Designing an antibody Fv against a sugar ABC transporter ATPase

A glutamate projects from a helix of the target, a sugar ABC transporter ATPase from Burkholderiaceae, and in the starting antibody it meets both arginine and isoleucine side chains. The heavy chain covers this helix, while the light chain reaches the neighbouring strands and loops. Nothing here has been assayed: all structures and effects on binding are a model's predictions.

The target sequence, which may be one domain of the protein, is: MKKLLLLAPAALALAACGSSGPTRDASQPLVYVTSQRTASYITECLESRLSRVQASSVGGSTELAVGSGSDTAYFVTLTPVSAGAVIKVMRPANAPDDPPEPEMRFDIARCAT

The starting Fv is: VH: EVQLQQSGTVLARPGTSVKMSCKASGYTSTISRSHWVKQRPGQGLEWIGSILINKGNTNYKQKFKGKAKLTAVTSASTAYMEVNSLTNEDSAVYYCTRRFIDENPFYWGQGTLVTVSA VL: DIQMTQTTSSLSASLGDRVTIGCRASQDINKYLNWYQQKPDGAVRLLIYYANKLYSGVPSRFSGSGSGTHFSLTISNLEQEDIGTYFCHQRVGVSITFGSGTKLEIK

Co-folded model of the target and the binder:
């Protein structure tokens, strides 16, 4: 009787730690938070802090394409809700690291509070 | 209190350009966005585009890309709009409206009448 | 883009009446909705911002209500100076759109 004994659970536990997801999973947002600030406030705050932002209206939300040279490093979607806005940050596949992710997170947090 | 002062009436010939201005005073915030709005006689209000005064970021309604050009002088808190290749369809009152960050209301200028005729 | 609809293009009312003007958004705009009066001479005056907040210097007989997609402006005790065109204005994002306007006449 072959006892594969069964040790796979240890590897599963490490996978459950929610590694910094691979950039290949474009459906996983980098940031997904709610702010009491309006979508307009967050838009203007981010435009003032980041060097290359292209804003557009998409289906009642505001989409910010945060660029690095000719590439887009982040997409920020601001969706109005009754108490402010939902902030969703997506990173395109093979996106440049400019601005670096820690800087982007800092600017999101600064404009969300 | 915030006040927006727009430049005066323009009488222009077809095929020329016009550049109009909108200066803000009485504000306390350093971040603001100026919007431009067109109103033809007997018509509703049509958004042209906007400019972030302190950074110069612009956004245009598609039909006005290449037709209108928005610029700003940050130190004077003044927005400018240039409309090129004027035709009779450009005859309108042009309003500027400004929202300062942290404020919900938009402030409106008095309008600039542009009349295009041969 | 977000379309703003004012189905009533004109109203005729008597002094002292209570009138209500509606505005609908094609999508949820929270409370990012302003009401303006345009006088016959073209001057534009803010009445209500953030759907229901009365702007400084505007008479308290003006009020706004609504959230999401349905909004209204109410004028109580109509006065002669209330003649003009009333329009709603959304400002959810970097683009803004306007209702077509409701012209108010006093008979």
């Amino acid at each position: 009787m072959k006892k594969l004994l069964l040790l796979a659970p240890a590897a599963l536990a490490l996978a459950a730690c929610g590694s910094s997801g691979p950039t290949r999973d474009a459906s996983q947002p980098l940031v997904y938070v709610t702010s009491q600030r309006t979508a307009s406030y967050i838009t203007e705050c981010l435009e003032s802090r980041l060097s290359r932002v292209q804003a557009s209206s998409v289906g009642g939300s505001t989409e910010l394409a945060v660029g690095s040279g000719s590439d887009t490093a982040y997409f920020v979607t601001l969706t109005p809700v009754s108490a402010g806005a939902v902030i969703k940050v997506m990173r395109p596949a093979n996106a440049p690291d400019d601005p670096p992710e820690p800087e982007m997170r800092f600017d999101i947090a600064r404009c969300a509070t | 209190e915030v006040q927006l002062q727009q430049s005066g009436t323009v009488l222009a010939r077809p095929g020329t350009s016009v550049k109009m201005s909108c200066k803000a005073s009485g504000y306390t915030s350093t971040i603001s966005r100026s919007h431009w709005v067109k109103q033809r006689p007997g018509q509703g209000l049509e958004w042209i585009g906007s400019i972030l005064i302190n950074k110069g970021n612009t956004n245009y309604k598609q039909k006005f890309k290449g037709k209108a050009k928005l610029t700003a002088v940050t130190s004077a808190s003044t927005a400018y709009m240039e409309v090129n290749s004027l035709t009779n369809e450009d005859s309108a009152v042009y309003y500027c409206t400004r929202r300062f960050i942290d404020e919900n209301p938009f402030y409106w200028g008095q309008g600039t009448l542009v009349t295009v005729s041969a | 883009d977000i379309q703003m609809t004012q189905t009533t293009s004109s109203l005729s009312a008597s002094l002292g009446d209570r009138v209500t003007i509606g505005c609908r958004a094609s999508q949820d705009i929270n409370k990012y909705l302003n009401w303006y009066q345009q006088k016959p001479d073209g001057a534009v005056r803010l009445l209500i911002y953030y759907a229901n907040k009365l702007y400084s210097g505007v008479p308290s007989r003006f009020s706004g209500s609504g959230s999401g997609t349905h909004f209204s402006l109410t004028i109580s005790n109509l006065e002669q100076e209330d003649i003009g065109t009333y329009f709603c204005h959304q400002r959810v994002g970097v683009s803004i759109t306007f209702g077509s306007g409701t012209k108010l006449e006093i008979k």

Binder residues carry H: for the heavy chain or L: for the light chain, and residues without a prefix belong to the target. Numbering runs sequentially along each chain and follows no antibody scheme.

At the outset, H:R33 forms salt bridges with E44, the glutamate in question, and with E47. H:R99 also pairs with E44, and H:I101 rests against Y41, E44 and C45. In the light chain, L:Y32 lies against T38 and P80, and CDR-L3 reaches S40, A55 and S57. Each trial is built on and compared with the baseline, the best design up to that point.

Trial 1 makes the change H:L52->M in CDR-H2, and predicted binding is reduced. The leucine lies against E47 on the helix. The variant cannot be placed reliably on the target, so its contacts offer no explanation, although a flexible methionine may fit this spot less well than a compact, branched leucine.

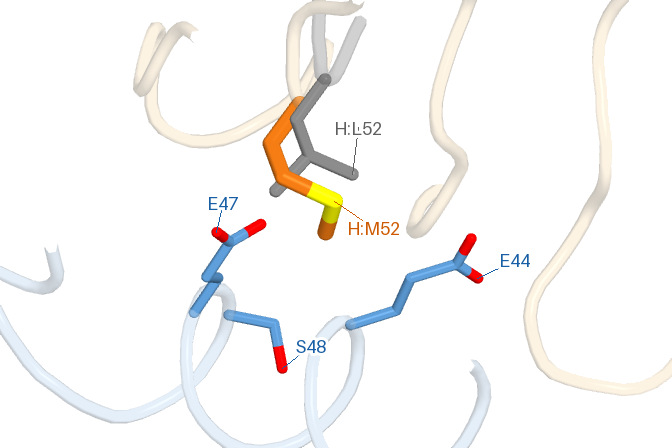
H:L52->M beside E44, E47 and S48, with the old side chain in gray, the new one in orange and target residues in blue. In every panel, a dashed line is a polar contact in that particular model; a bond that most other predictions lack is treated as absent in the text.

Trial 2, H:K55->H in the same loop, is predicted to be severely damaging. The lysine leans on S48 of the helix. Histidine is shorter, stiffer and mostly uncharged, so it may lack the reach or charge needed, but the modelled complex is too uncertain to show this.

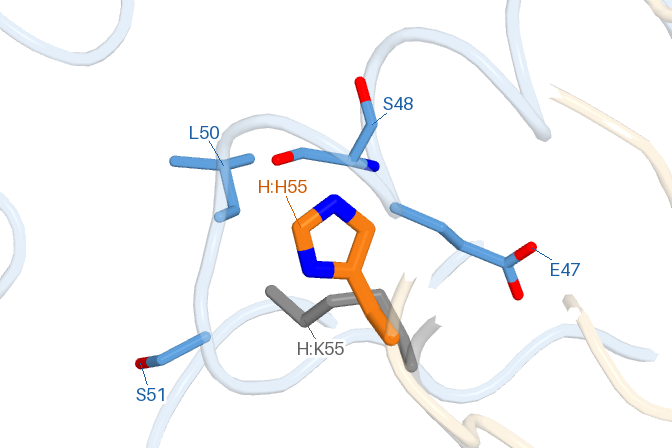
H:K55->H with target residues E47, S48, L50 and S51.

Trial 3 combines L:N30->Y/L:S95->V/L:I96->T, and predicted affinity increases greatly. In CDR-L1, L:N30 hydrogen bonds to the backbone of V81, whereas the tyrosine sits against P80, a favorable pairing of aromatic and proline rings. In CDR-L3, L:V95 gives up the serine's hydrogen bond to S57 and only grazes it, and neither L:I96 nor L:T96 makes lasting contact. Elsewhere, L:Y32 gains a hydrogen bond to the backbone of V81, H:K55 bonds to that of E47, and H:R33 settles against E44. No single change can be credited from this result, and all three enter the baseline.

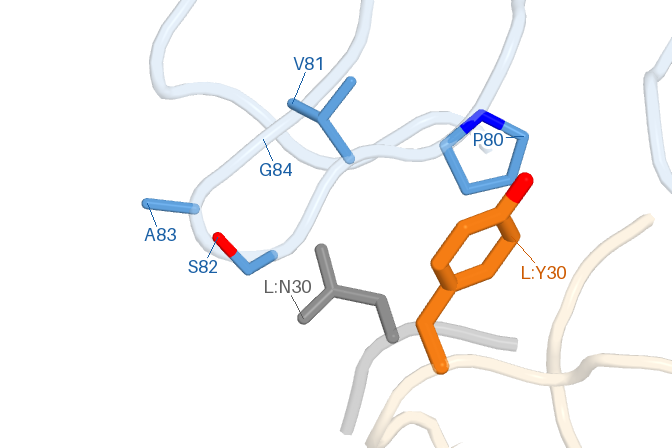
L:N30->Y beside the target segment from P80 to G84.

In trial 4, L:Y32->F in CDR-L1 sharply reduces predicted binding. The baseline tyrosine touches P80 and hydrogen bonds to the backbones of V81 and G84. Phenylalanine keeps the ring without the hydroxyl, and the variant has no dependable binding geometry. So large an effect from so small a deletion suggests that the hydroxyl anchors this loop.

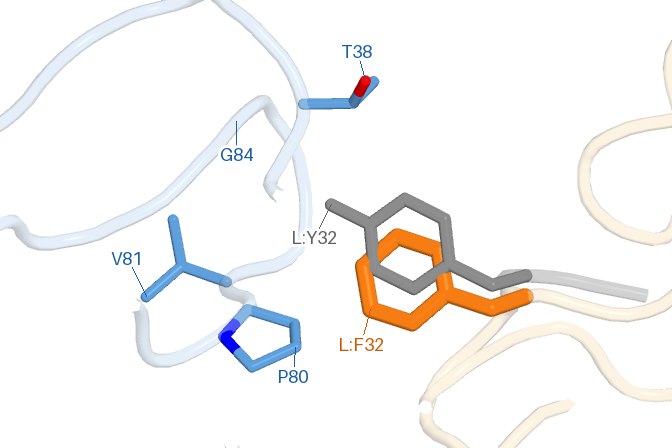
L:Y32->F laid onto the earlier design's pose, near T38, P80, V81 and G84.

Trial 5, L:Y32->M, underperforms badly in silico. The binder adopts a different pose, in which the methionine lies against E103 and F106 instead of P80, V81 and G84. Hydrophobic bulk alone apparently cannot hold the original arrangement, and the new contacts do not make up for its loss.

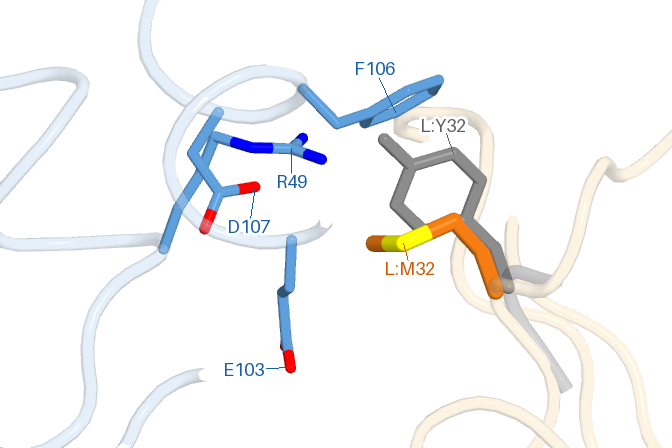
L:Y32->M near R49, E103, F106 and D107, with the old binder laid onto the new pose.

Trial 6 introduces H:L52->G/H:D102->T/L:V95->I, and predicted affinity decreases steeply. In the baseline, H:L52 lies against E44 and E47, H:D102 of CDR-H3 pairs with R37 and touches Y41, and L:V95 brushes S57. Glycine removes a packing side chain and threonine removes a charge. Either could be costly, but the variant cannot be positioned with confidence and the three effects cannot be separated.

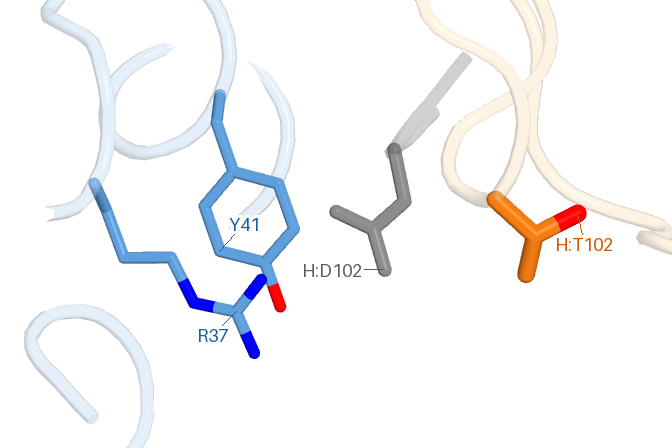
H:D102->T laid onto the earlier design's pose, beside R37 and Y41.

Trial 7 is the reversion L:V95->S, which leaves predicted binding essentially unchanged. Serine recovers the hydrogen bond to S57 that valine cannot make, perhaps gaining little because it replaces a bond to water. The baseline keeps valine, but the gain in trial 3 now appears to come from one or both of the other changes.

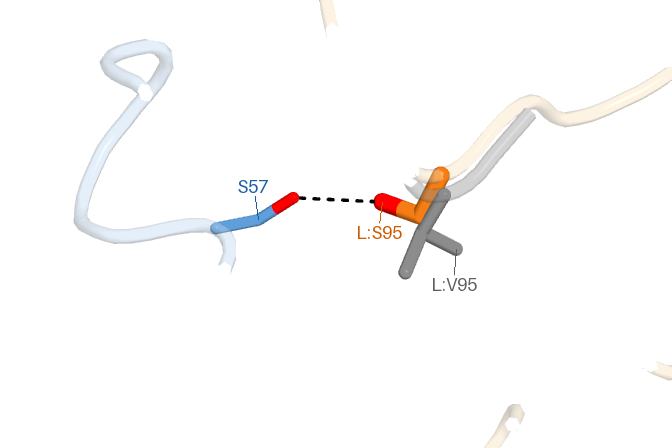
L:V95->S next to target residue S57.

In trial 8, L:Y30->W is predicted to be tolerated, with no clear gain or loss. Tryptophan rests on P80 just as tyrosine does. The small proline ring may already be well covered, leaving little for a larger aromatic to add. Tyrosine stays.

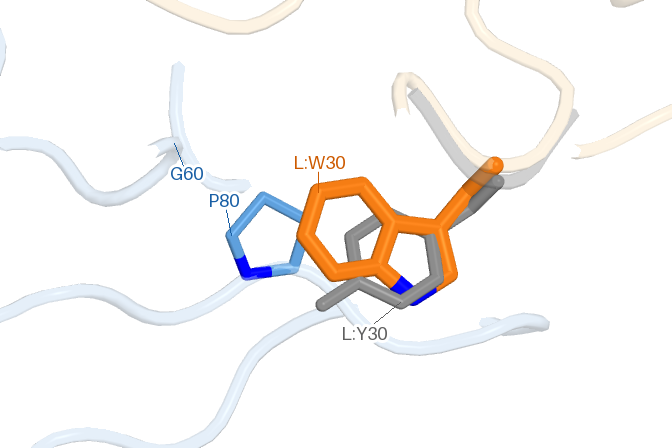
L:Y30->W with target residues G60 and P80.

Trial 9 makes L:V94->I in CDR-L3, and predicted binding is improved. Valine contacts S56 on a target strand, while isoleucine spans both A55 and S56, and the adjacent L:V95 now fits against S57. The extra carbon plausibly fills spare room while preserving the beta-branched shape. This change joins the baseline.

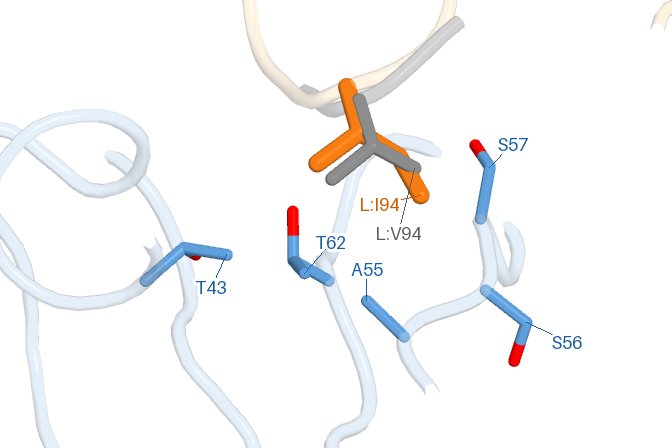
L:V94->I among T43, A55, S56, S57 and T62.

Trial 10, L:Y32->E, is predicted to be highly damaging. Glutamate loses the tyrosine's hydrogen bonds to V81 and G84 and only skims T38. L:I94 gains a backbone hydrogen bond with S57, but packing is lost between H:N57 and E47, H:D102 and Y41, and L:V95 and S57. Polarity alone seems insufficient, and the position probably needs a hydroxyl held at the end of a rigid ring.

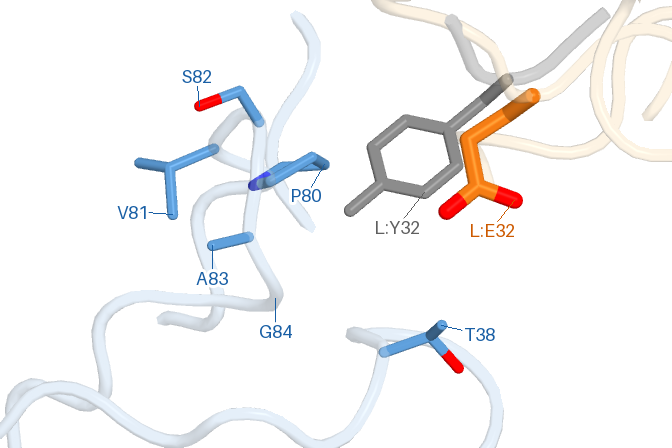
L:Y32->E with T38 and the target segment from P80 to G84.

With H:I31->H in CDR-H1, trial 11 shows a large decrease in predicted affinity. Isoleucine sits against S48, which histidine scarcely reaches. Although L:Y32 picks up T38, H:L52 leaves E44, and the hydrogen bonds from H:N54 to S48 and from H:N59 to the backbone of A55 disappear. The flat, polar ring may disturb the seating of neighbouring CDR-H2.

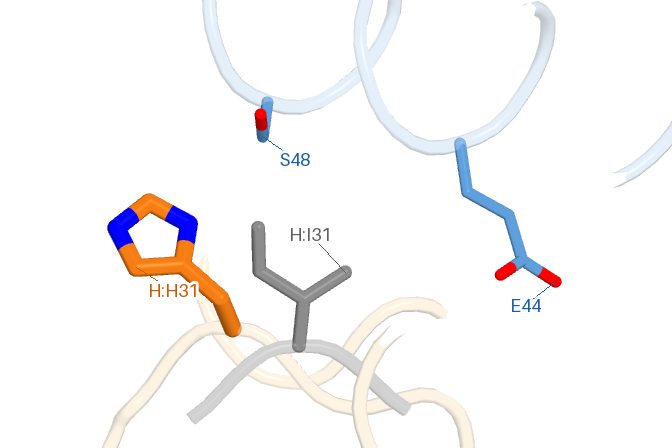
H:I31->H beside target residues E44 and S48.

Trial 12, H:L52->Y, underperforms the baseline in silico. Where leucine covers E44 and E47, tyrosine covers E47 and S48. H:R33 loses its salt bridge and packing with E44, and H:N54 loses its hydrogen bond to S48. The ring probably crowds these polar partners, which, together with the methionine result, points to a space shaped for leucine.

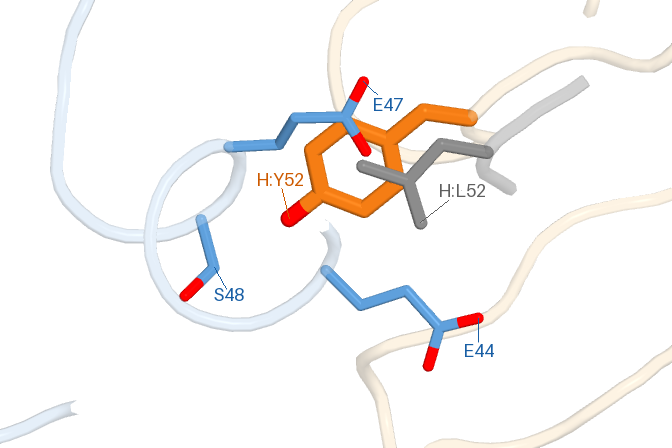
H:L52->Y with helix residues E44, E47 and S48 of the target.

In trial 13 the change is L:Y30->G, and predicted binding is greatly reduced. In the current baseline, tyrosine lies against P80 and V81 and hydrogen bonds to the P80 backbone, whereas glycine makes only glancing contact with V81 and S82. L:Y32 loses its bond to V81 and turns to T38 and the backbone of Q36. H:L52 and H:N54 also lose helix contacts, and a new bond from L:D1 to S57 does not compensate. Since tryptophan is tolerated, an aromatic ring here appears to keep CDR-L1 in register.

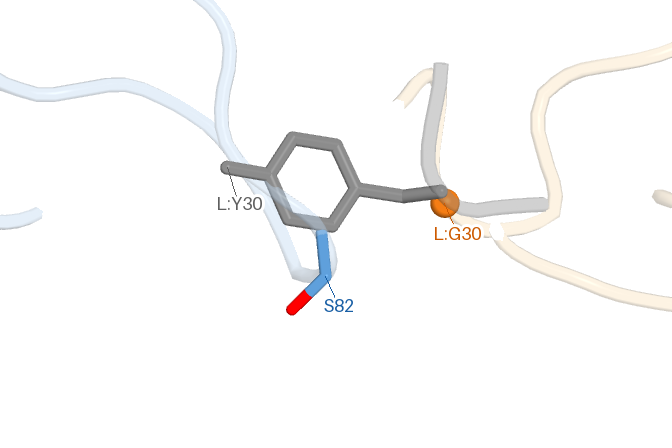
L:Y30->G near S82, with the old binder laid onto the new pose.

Trial 14 combines H:K55->N/L:Y32->I/L:Y50->T, and predicted affinity decreases sharply. Each original residue hydrogen bonds to target backbone: H:K55 at E47 and L50, L:Y32 at V81 and G84, and L:Y50, in CDR-L2, at S82. No trustworthy complex emerges for the variant. Earlier trials suggest that losing L:Y32 could be enough, but the share of each change is unknown.

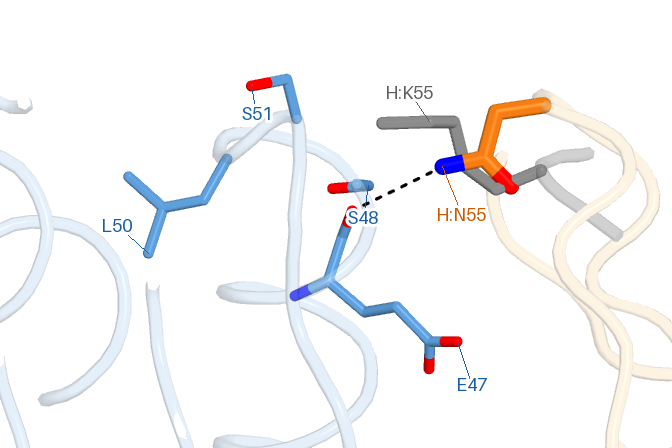
H:K55->N with target residues E47, S48, L50 and S51.

Trial 15, H:I101->F in CDR-H3, is predicted to be damaging. Phenylalanine touches the same Y41, E44 and C45 as isoleucine, so the differences lie elsewhere. H:I31 comes away from S48, and H:R33 and H:L52 stop packing against E44, while L:Y32 gains T38. The larger side chain may prop the heavy chain away from the helix.

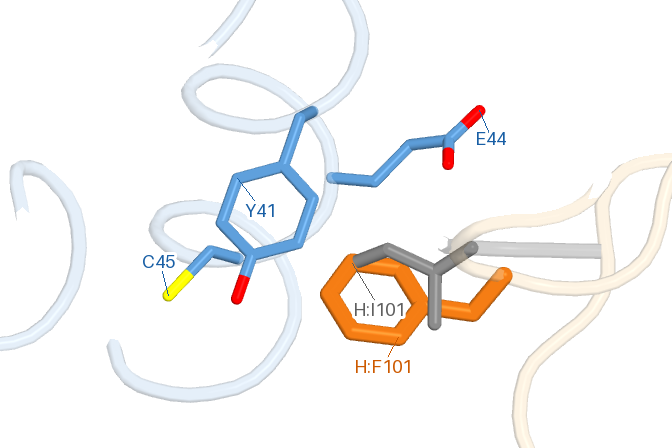
H:I101->F against Y41, E44 and C45.

Trial 16 reverses a charge in CDR-L1 with L:K31->E and outperforms the baseline in silico. Lysine has no persistent target contact. Glutamate lies against S82 and hydrogen bonds to it and to the backbone of A83, as suits a carboxylate facing hydroxyl and amide donors. This apparently outweighs the loss of the H:D102 contacts with R37 and Y41 and of the L:Y50 bond to S82. The change is carried forward.

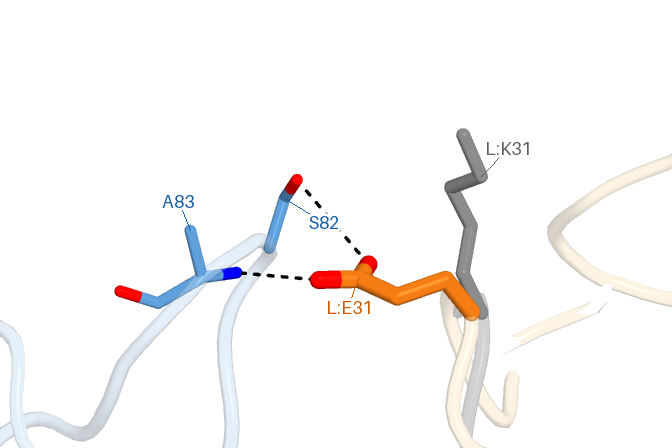
L:K31->E beside target loop residues S82 and A83.

Trial 17 makes H:I31->E/H:R33->K/L:Y50->G, and predicted binding is reduced. H:E31 still touches S48, and L:G50 gives up only a faint contact with T38. H:K33 lies against E44 but forms a salt bridge only with E47, whereas arginine's broader head engages both. The contacts of H:L52 with E44, H:N54 with S48 and H:K55 with the E47 backbone also go, while L:Y32 gains T38. The lost salt bridge is a plausible cause, though no variant isolates it.

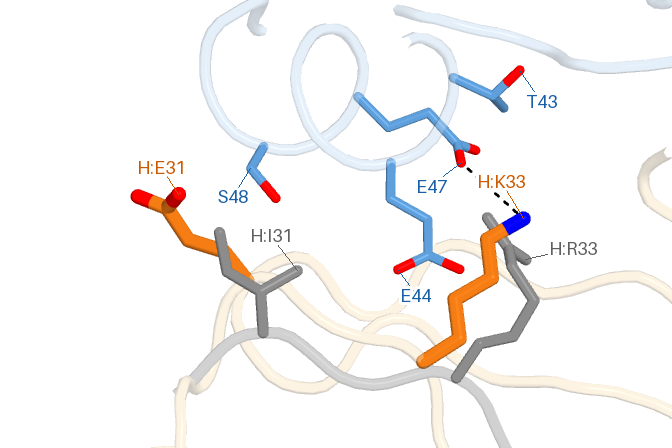
H:I31->E/H:R33->K with T43, E44, E47 and S48.

In trial 18, L:E31->I decreases predicted affinity. The isoleucine side chain cannot reproduce glutamate's hydrogen bonds to S82 and A83, and it hardly meets S82. With lysine and isoleucine both falling short, the advantage of glutamate seems to lie in accepting hydrogen bonds, and the baseline retains it.

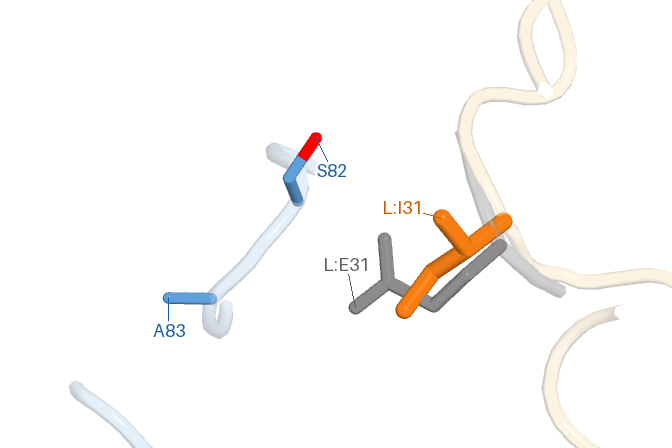
L:E31->I beside S82 and A83.

The best design overall is that of trial 16, which far outperforms the start in silico and has a confidently predicted interface. It carries L:N30->Y/L:K31->E/L:V94->I/L:S95->V/L:I96->T with an unaltered heavy chain.

Its sequence is: VH: EVQLQQSGTVLARPGTSVKMSCKASGYTSTISRSHWVKQRPGQGLEWIGSILINKGNTNYKQKFKGKAKLTAVTSASTAYMEVNSLTNEDSAVYYCTRRFIDENPFYWGQGTLVTVSA VL: DIQMTQTTSSLSASLGDRVTIGCRASQDIYEYLNWYQQKPDGAVRLLIYYANKLYSGVPSRFSGSGSGTHFSLTISNLEQEDIGTYFCHQRVGIVTTFGSGTKLEIK

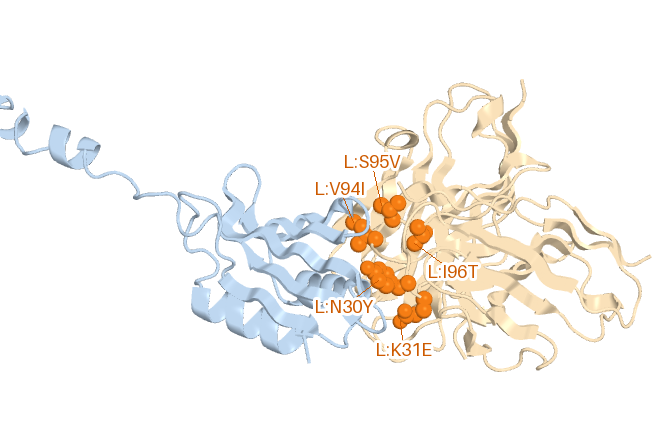
The whole final complex, with the target in pale blue, the binder in pale orange and the side chains that differ from the start as orange spheres.

Along the target segment from P80 to G84, the predictions favor an aromatic ring at L:30 to cover P80, a glutamate at L:31 to accept hydrogen bonds from S82 and A83, and above all a tyrosine at L:32 to engage the backbones of V81 and G84. On the strand bearing A55 and S56 they favor isoleucine over valine at L:94, while L:95 accepts serine or valine.

On the acidic helix, the favored design pairs H:R33 with E44 and E47 and H:R99 with E44. It surrounds them with branched aliphatic side chains at H:31, H:52 and H:101, and keeps H:K55 within reach of the target backbone. The predictions argue against rings at those aliphatic positions or at H:55, against stripping the side chain from L:30, and against replacing L:Y32, even with phenylalanine.